# Nanobody variants against SecD

The target was preprotein translocase subunit SecD from Pseudomonadota.

Target sequence: MRAEQLLPDDQDRLDAGDTTIRKGTVGAFLINARVLTDPHASTDERARAEADVLDALPALRALGLFDVLDVRDRALRAWLDAH

Starting nanobody, numbered sequentially along the chain: EVQLVESGGGVVQPGGSLRLSCAASGFTLGKRSMYWYRQAAGIERELIAYIDLLGNINYVDSVKGRFTISRDNSENTMYLQMNSLRAEDTGLYYCARPAPRGERRGPGFDGLYHWGQGTLVTVSS

Here is the predicted structure of the unmutated complex.
Amino acid sequence: MRAEQLLPDDQDRLDAGDTTIRKGTVGAFLINARVLTDPHASTDERARAEADVLDALPALRALGLFDVLDVRDRALRAWLDAH
Amino acid sequence: EVQLVESGGGVVQPGGSLRLSCAASGFTLGKRSMYWYRQAAGIERELIAYIDLLGNINYVDSVKGRFTISRDNSENTMYLQMNSLRAEDTGLYYCARPAPRGERRGPGFDGLYHWGQGTLVTVSS
């Protein structure tokens, strides 16, 4: 399956059961995860990233991301698993 | 209904100590990053200490060695032990937690955070 077969260029979301998955959900998670593990990120950047990861968890799980991949950072992985 | 309630403020002489509490309800405090801010009259709230979601503890330089942040997950409460207090530590002390989109409303929400109402610390001779 190619990326454009999953989400054509004229669509910005995918439905998986009860959950809507927006285009860019995985990319946004990667950006936020880098902020959360960056010791130089500001407190506001960390706060936004934490909130946005929590908001995205249902979509990330509906994609099955963590069924196939693990987060390398042990503390962040444990935190995600606790939620 | 996220709530944060600060307590333990009071009047103390320079060099004295106080222990502040931040009691949380509506969420599990130990699973979130938590912040202490303070606000002197006429200036913006300033960050003083936090525990991030990975469990790392951080202090601003002006309080390092004098203040200690901790938490008790069984009481769902965060603490700030303040020693060697100075006049410049006088202010209203707040605890805060980041607010996900579904929680960005109601009393205590402002900007990116839910805030408590604050507890007043006065350091005077």

All structures and effects on binding were computed predictions, not measurements.

## CDR3 and the target helix from T43 to D55

The first mutant, Y113N in CDR3, ranked worse than the starting design. Y113 had hydrogen-bonded to target D44 and the backbone of T43 while resting against A47. The mutant could not be placed reliably, and asparagine was probably too short to span that stretch of helix.

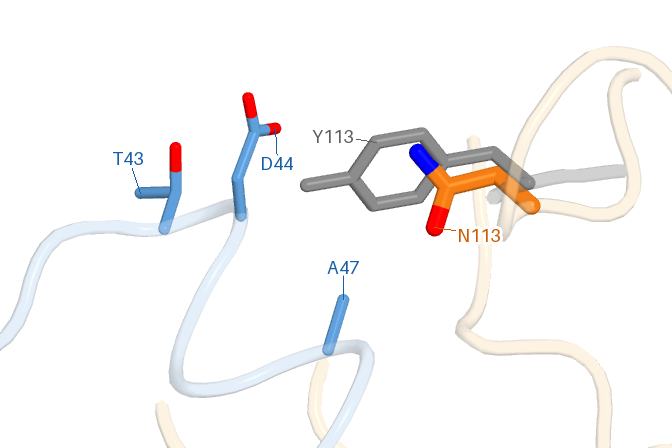
Y113N, with the old side chain in gray, the new one in orange and target T43, D44 and A47 in blue. In every panel, a dashed line is a polar contact in that particular model; the text counts only contacts that most of the models share.

P100L, also in CDR3, was favored by the calculation and became the incumbent. Proline had touched only target A51, whereas leucine also reached target L54. The wider hydrophobic contact apparently outweighed the loss of a backbone hydrogen bond from binder R101 to target D55.

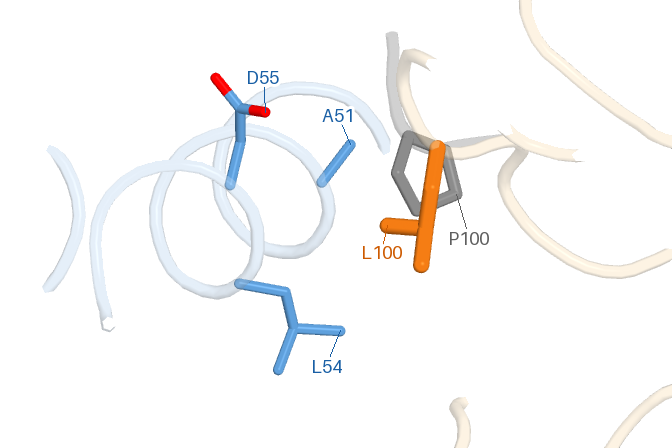
P100L beside target A51, L54 and D55.

L100Y scored below the new incumbent, so leucine stayed. No dependable pose emerged, but a rigid aromatic ring may have fitted poorly where leucine had met target A51 and L54.

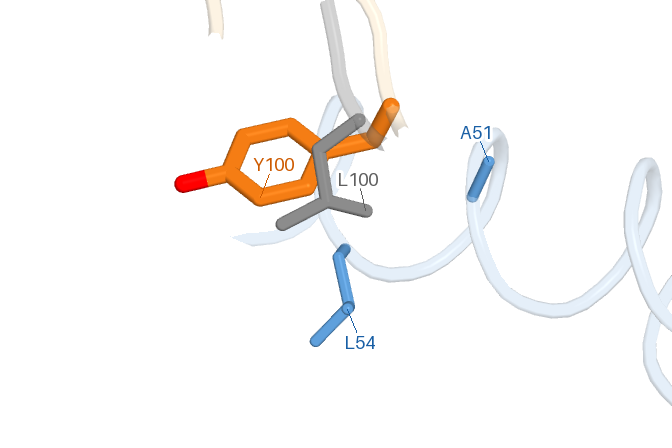
L100Y with target A51 and L54.

## CDR1, CDR2 and their neighbors around target E50

Combining R32M and Y35N in CDR1 with L53T in CDR2 had a strongly negative predicted effect. R32 had formed a salt bridge with target E50, Y35 had leaned on target T43, and L53 had nestled among target L36, E50 and W79. The mutant's placement was uncertain, and no single replacement could be blamed.

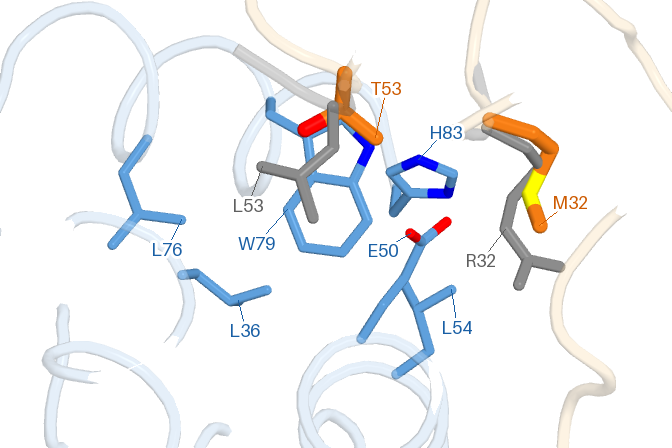
L53T and R32M overlaid on the earlier design's pose, near target L36, E50, L54 and W79.

R32Y alone ranked about level with the incumbent and was not kept. Tyrosine gave up the salt bridge to target E50, stayed against target L54 and added contact with H83. Elsewhere, binder R101 regained its backbone bond to target D55, while binder L54 left target T37. The charge at position 32 therefore seemed dispensable when other contacts compensated.

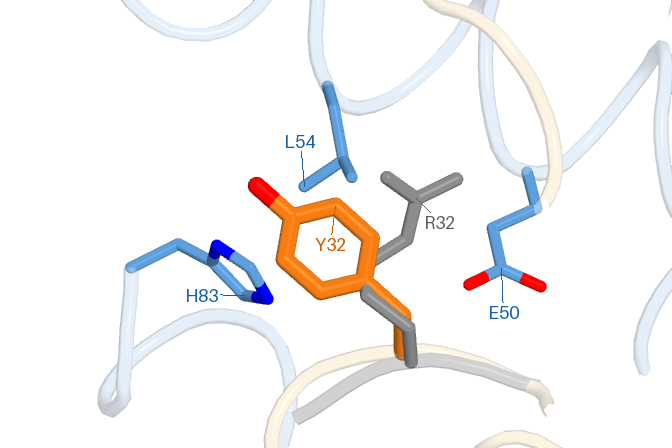
R32Y among target E50, L54 and H83.

The CDR2 replacement L53I was expected to enhance affinity and was carried forward. Isoleucine touched the same target residues as leucine, namely L36, E50 and W79, so the contacts did not explain the gain. Branching nearer the backbone may simply have fitted this largely hydrophobic site better.

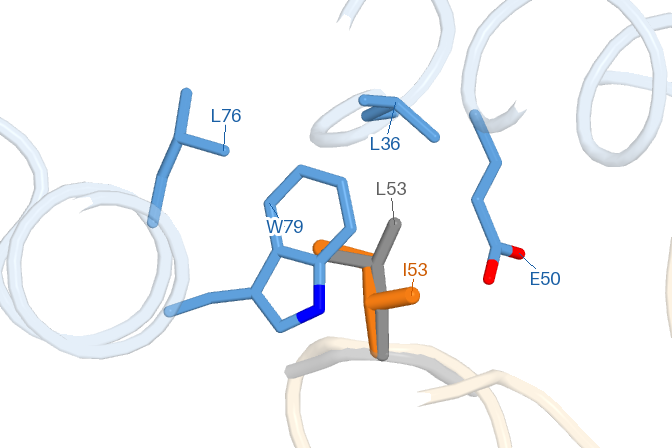
L53I with target L36, E50, L76 and W79.

A mutant with Y35M in CDR1, L54F in CDR2 and L100V in CDR3 scored above the incumbent and replaced it. M35 only grazed target T43, F54 kept target A75 and L76 but not T37, and V100 retained target A51 and L54. Binder R104 gained a salt bridge to target D52, while binder Y50 and Y113 lost their contacts with target T43. This mutant alone could not show which replacement helped.

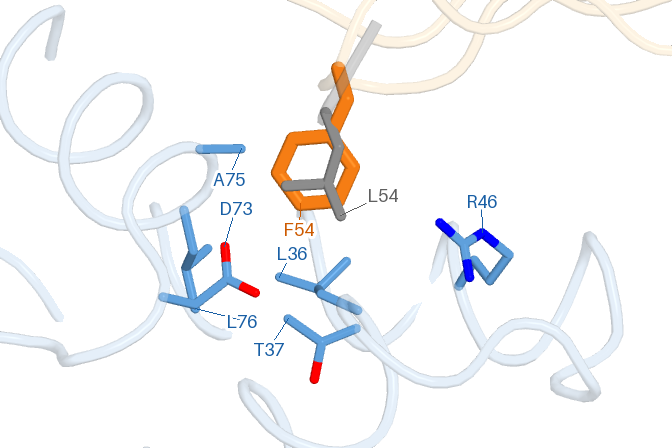
Binder L54F near target L36, T37, A75 and L76.

Restoring the CDR1 tyrosine with M35Y left the ranking essentially unchanged, and methionine stayed. Both Y35 and binder Y50 settled back against target T43, which suggested that extra packing there was worth little.

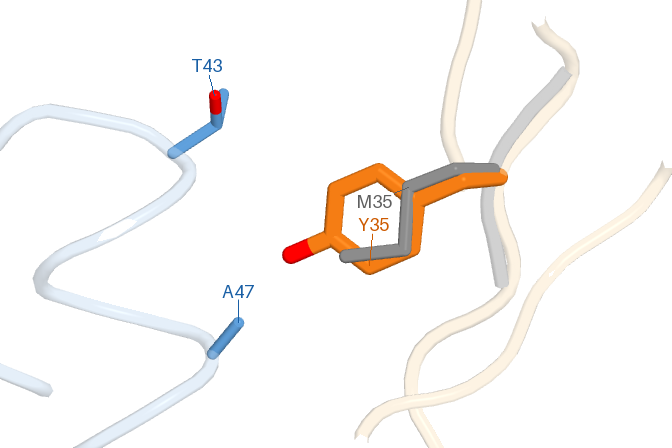
M35Y beside target T43 and A47.

## CDR3 along the helix, with adjoining loops

The reversion V100L was also neutral in the calculation, so valine remained. Leucine covered target A51 and L54 and extended to D55, and binder L112 picked up target A47, all without evident benefit. The two reversions pointed indirectly to L54F as the source of the earlier gain, although it was never tested alone.

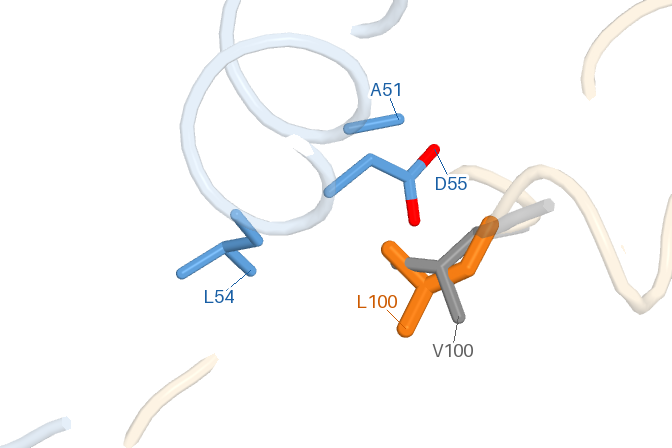
V100L against target A51, L54 and D55.

Y113G was strongly disfavored by the calculation. Without a side chain, the position lost its hydrogen bond to target D44 and its packing against A47. Binder L112 also left target D44, and the bridge from binder R104 to target D52 broke, although binder Y50 regained target T43. Together with Y113N, this suggested that the tyrosine anchored CDR3 on the helix.

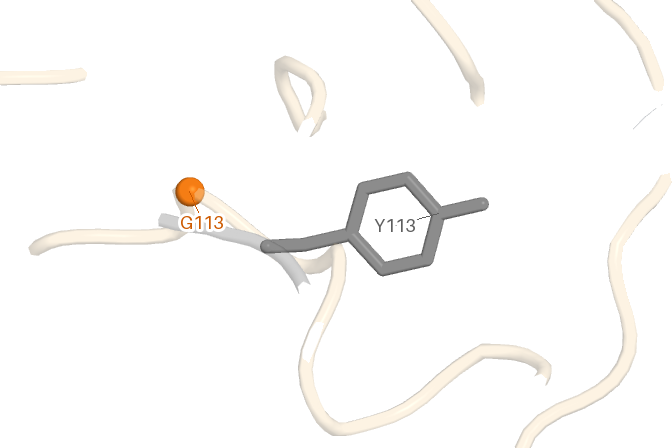
Y113G, with the old binder superimposed on the new pose and no target residue near enough to draw.

The CDR3 replacements P98N, L112Y and Y113E together ranked far worse. In the incumbent, P98 lay against target A47 and E50, and L112 against target D44 and R48. The mutant had no trustworthy pose. A glutamate near acidic target D44 could have been repelled, but its effect was not separable from the others.

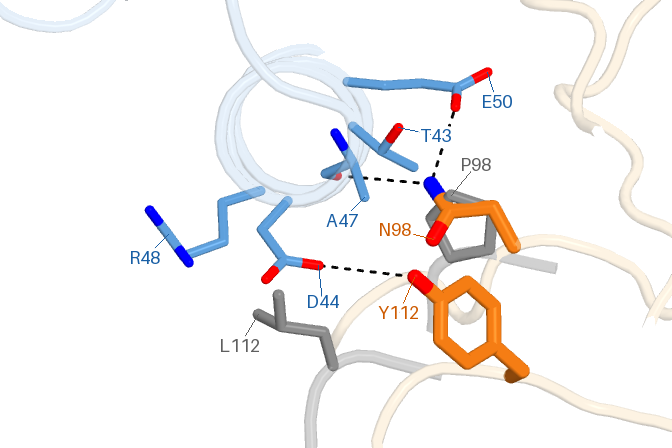
P98N and L112Y with target D44, A47, R48 and E50.

For binder D52F in CDR2 with V100P and L112N in CDR3, the predicted effect was strongly negative. Binder D52 had made no stable contact with the target, while the other replacements altered aliphatic side chains facing target A51, L54, D44 and R48. Proline had already ranked below leucine at position 100, but with the complex unresolved, its share of this loss was unknown.

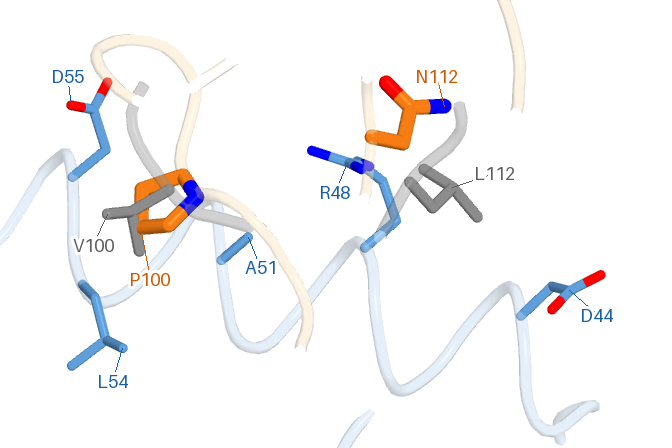
V100P and L112N alongside target D44, R48, A51 and L54.

R32I in CDR1, joined by P98Y and L112E in CDR3, scored far below the incumbent. The mutant lacked the arginine that had paired with target E50, carried a bulky ring where proline had met target A47, and put an acid at the position facing target D44. Any of these could have contributed, and no reliable binding arrangement was found.

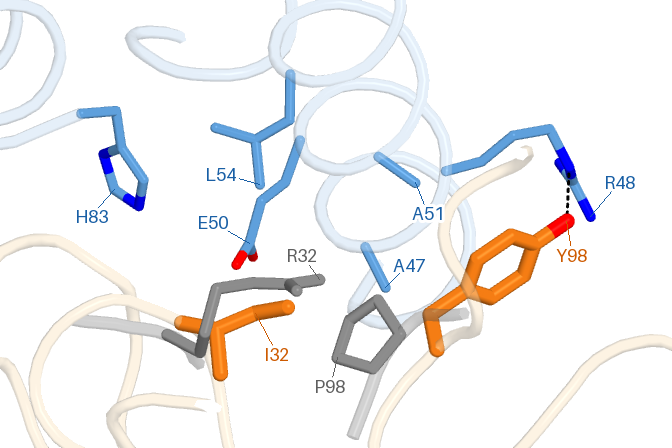
P98Y and R32I near target A47, E50, A51 and L54.

K31V in CDR1 with V100R and L112Q in CDR3 ranked about the same as the incumbent and was not adopted. V31 kept the backbone hydrogen bonds to target W79 and H83 but lost lysine's contacts with A82. R100 still lay across target A51 and L54, adding a hydrogen bond to the latter's backbone and a salt bridge to D55. Q112 traded leucine's packing for a hydrogen bond to the backbone of target D44, and binder R104 lost target D52. Gains and losses may have cancelled.

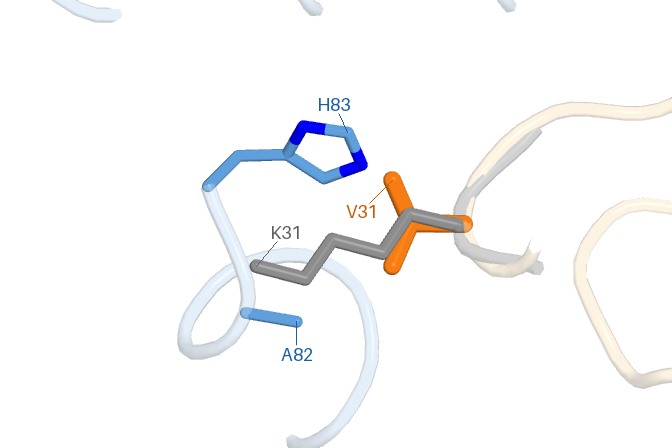
K31V next to target A82 and H83.

The CDR3 replacement R101Q made no appreciable difference to the prediction, and arginine was retained. Glutamine no longer packed against target D55 but preserved the backbone hydrogen bond to it, an interaction that needs no particular side chain.

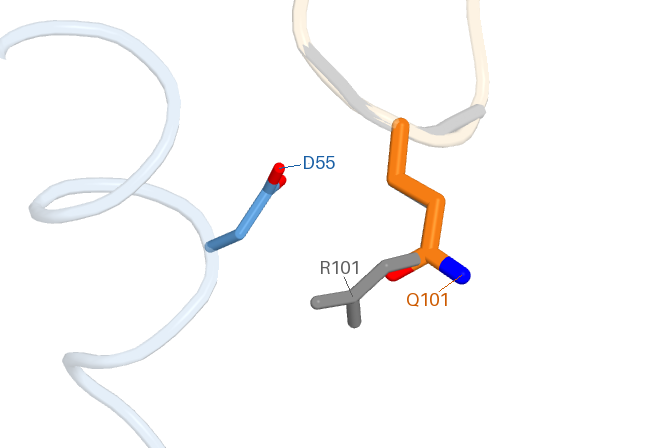
R101Q with target D55.

L112F was expected to reduce affinity. Leucine had rested against target D44 and R48, whereas phenylalanine found no lasting contact. Binder P98 lost target E50, R101 its hydrogen bond to target D55, and R104 its bridge to target D52, although V100 now touched D55. The ring seemed to shift the whole loop, so hydrophobicity alone was not enough.

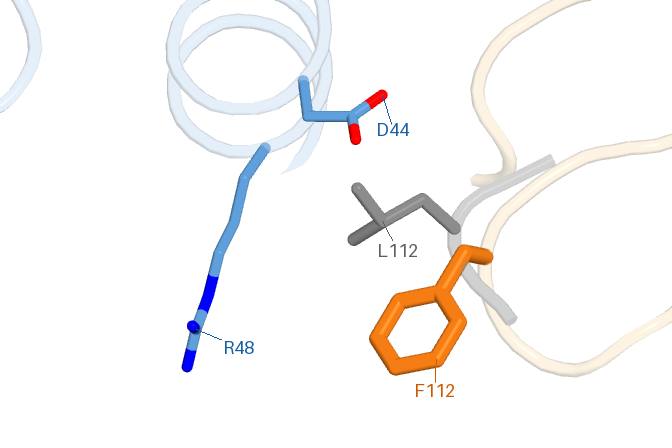
L112F facing target D44 and R48.

L112N on its own also ranked worse. Asparagine failed to hold target D44 and R48, and the rest of CDR3 changed contacts just as it had with phenylalanine. The position may need a flexible side chain of moderate reach, which would also fit the tolerance of glutamine in the earlier combination.

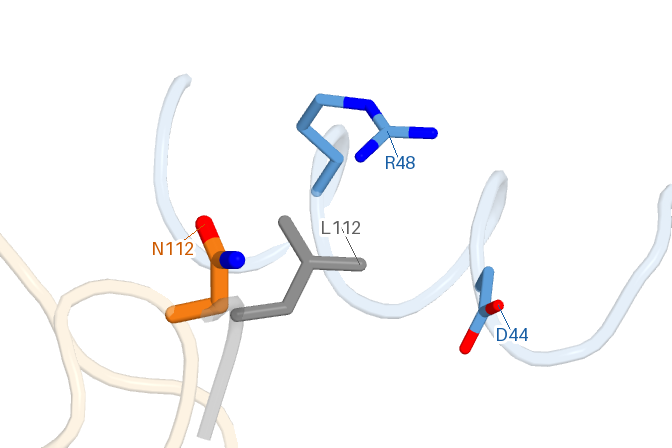
L112N facing target D44 and R48.

## CDR2 at target A75 and L76, and CDR1 at E50

The calculation strongly disfavored F54N in CDR2. Phenylalanine had covered target A75 and L76, as leucine had before it, and the asparagine mutant could not be positioned with confidence. A small polar amide was presumably a poor match for this nonpolar patch.

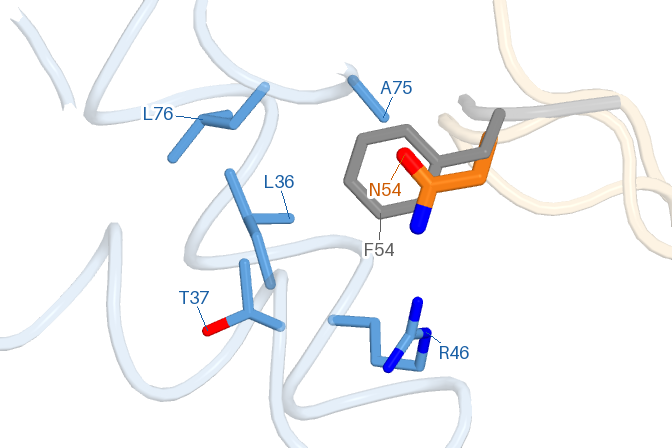
F54N overlaid on the earlier design's pose, near target L36, T37, A75 and L76.

S33E in CDR1 ranked far below the incumbent. Serine had hydrogen-bonded to target E50 through both its backbone and its hydroxyl. No convincing pose was obtained, but glutamate would likely crowd the site and set one negative charge against another.

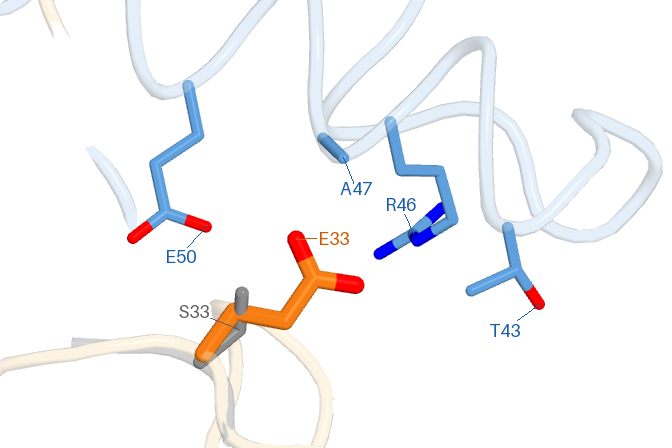
S33E overlaid on the earlier design's pose, with target T43, R46, A47 and E50.

## The interface as a whole

The best design carried Y35M, L53I, L54F and P100V relative to the start. It ranked far better than the starting nanobody, and its interface was predicted with moderate confidence.

Final sequence: EVQLVESGGGVVQPGGSLRLSCAASGFTLGKRSMMWYRQAAGIERELIAYIDIFGNINYVDSVKGRFTISRDNSENTMYLQMNSLRAEDTGLYYCARPAVRGERRGPGFDGLYHWGQGTLVTVSS

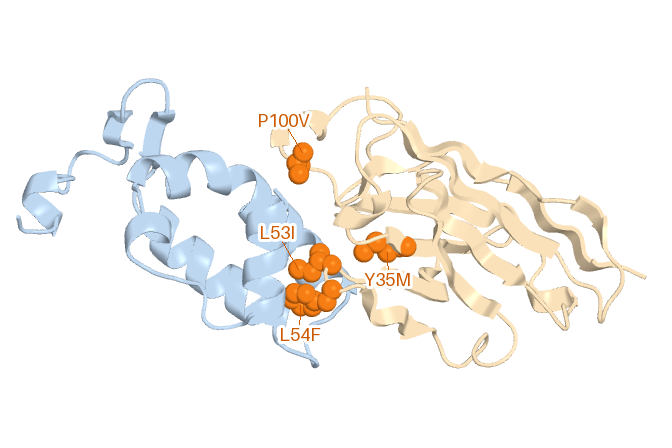
The final complex, with the target in pale blue, the binder in pale orange and side chains that differ from the start as orange spheres.

The predictions favored a hydrophobic CDR2, with I53 against target L36 and W79 and F54 over target A75 and L76. Along the target helix from T43 to D55, they favored a small hydrogen-bond donor at binder position 33 for E50, tyrosine at 113 for D44 and A47, leucine at 112 for D44 and R48, and valine or leucine at 100 for A51 and L54.

Binder positions 32, 35 and 101 each tolerated a single replacement, while V31, R100 and Q112 were tested and tolerated only as a group. The calculations argued against shortening Y113, placing proline or tyrosine at 100, using phenylalanine or asparagine at 112, putting a small polar residue at 54, or facing target E50 with an acid at 33.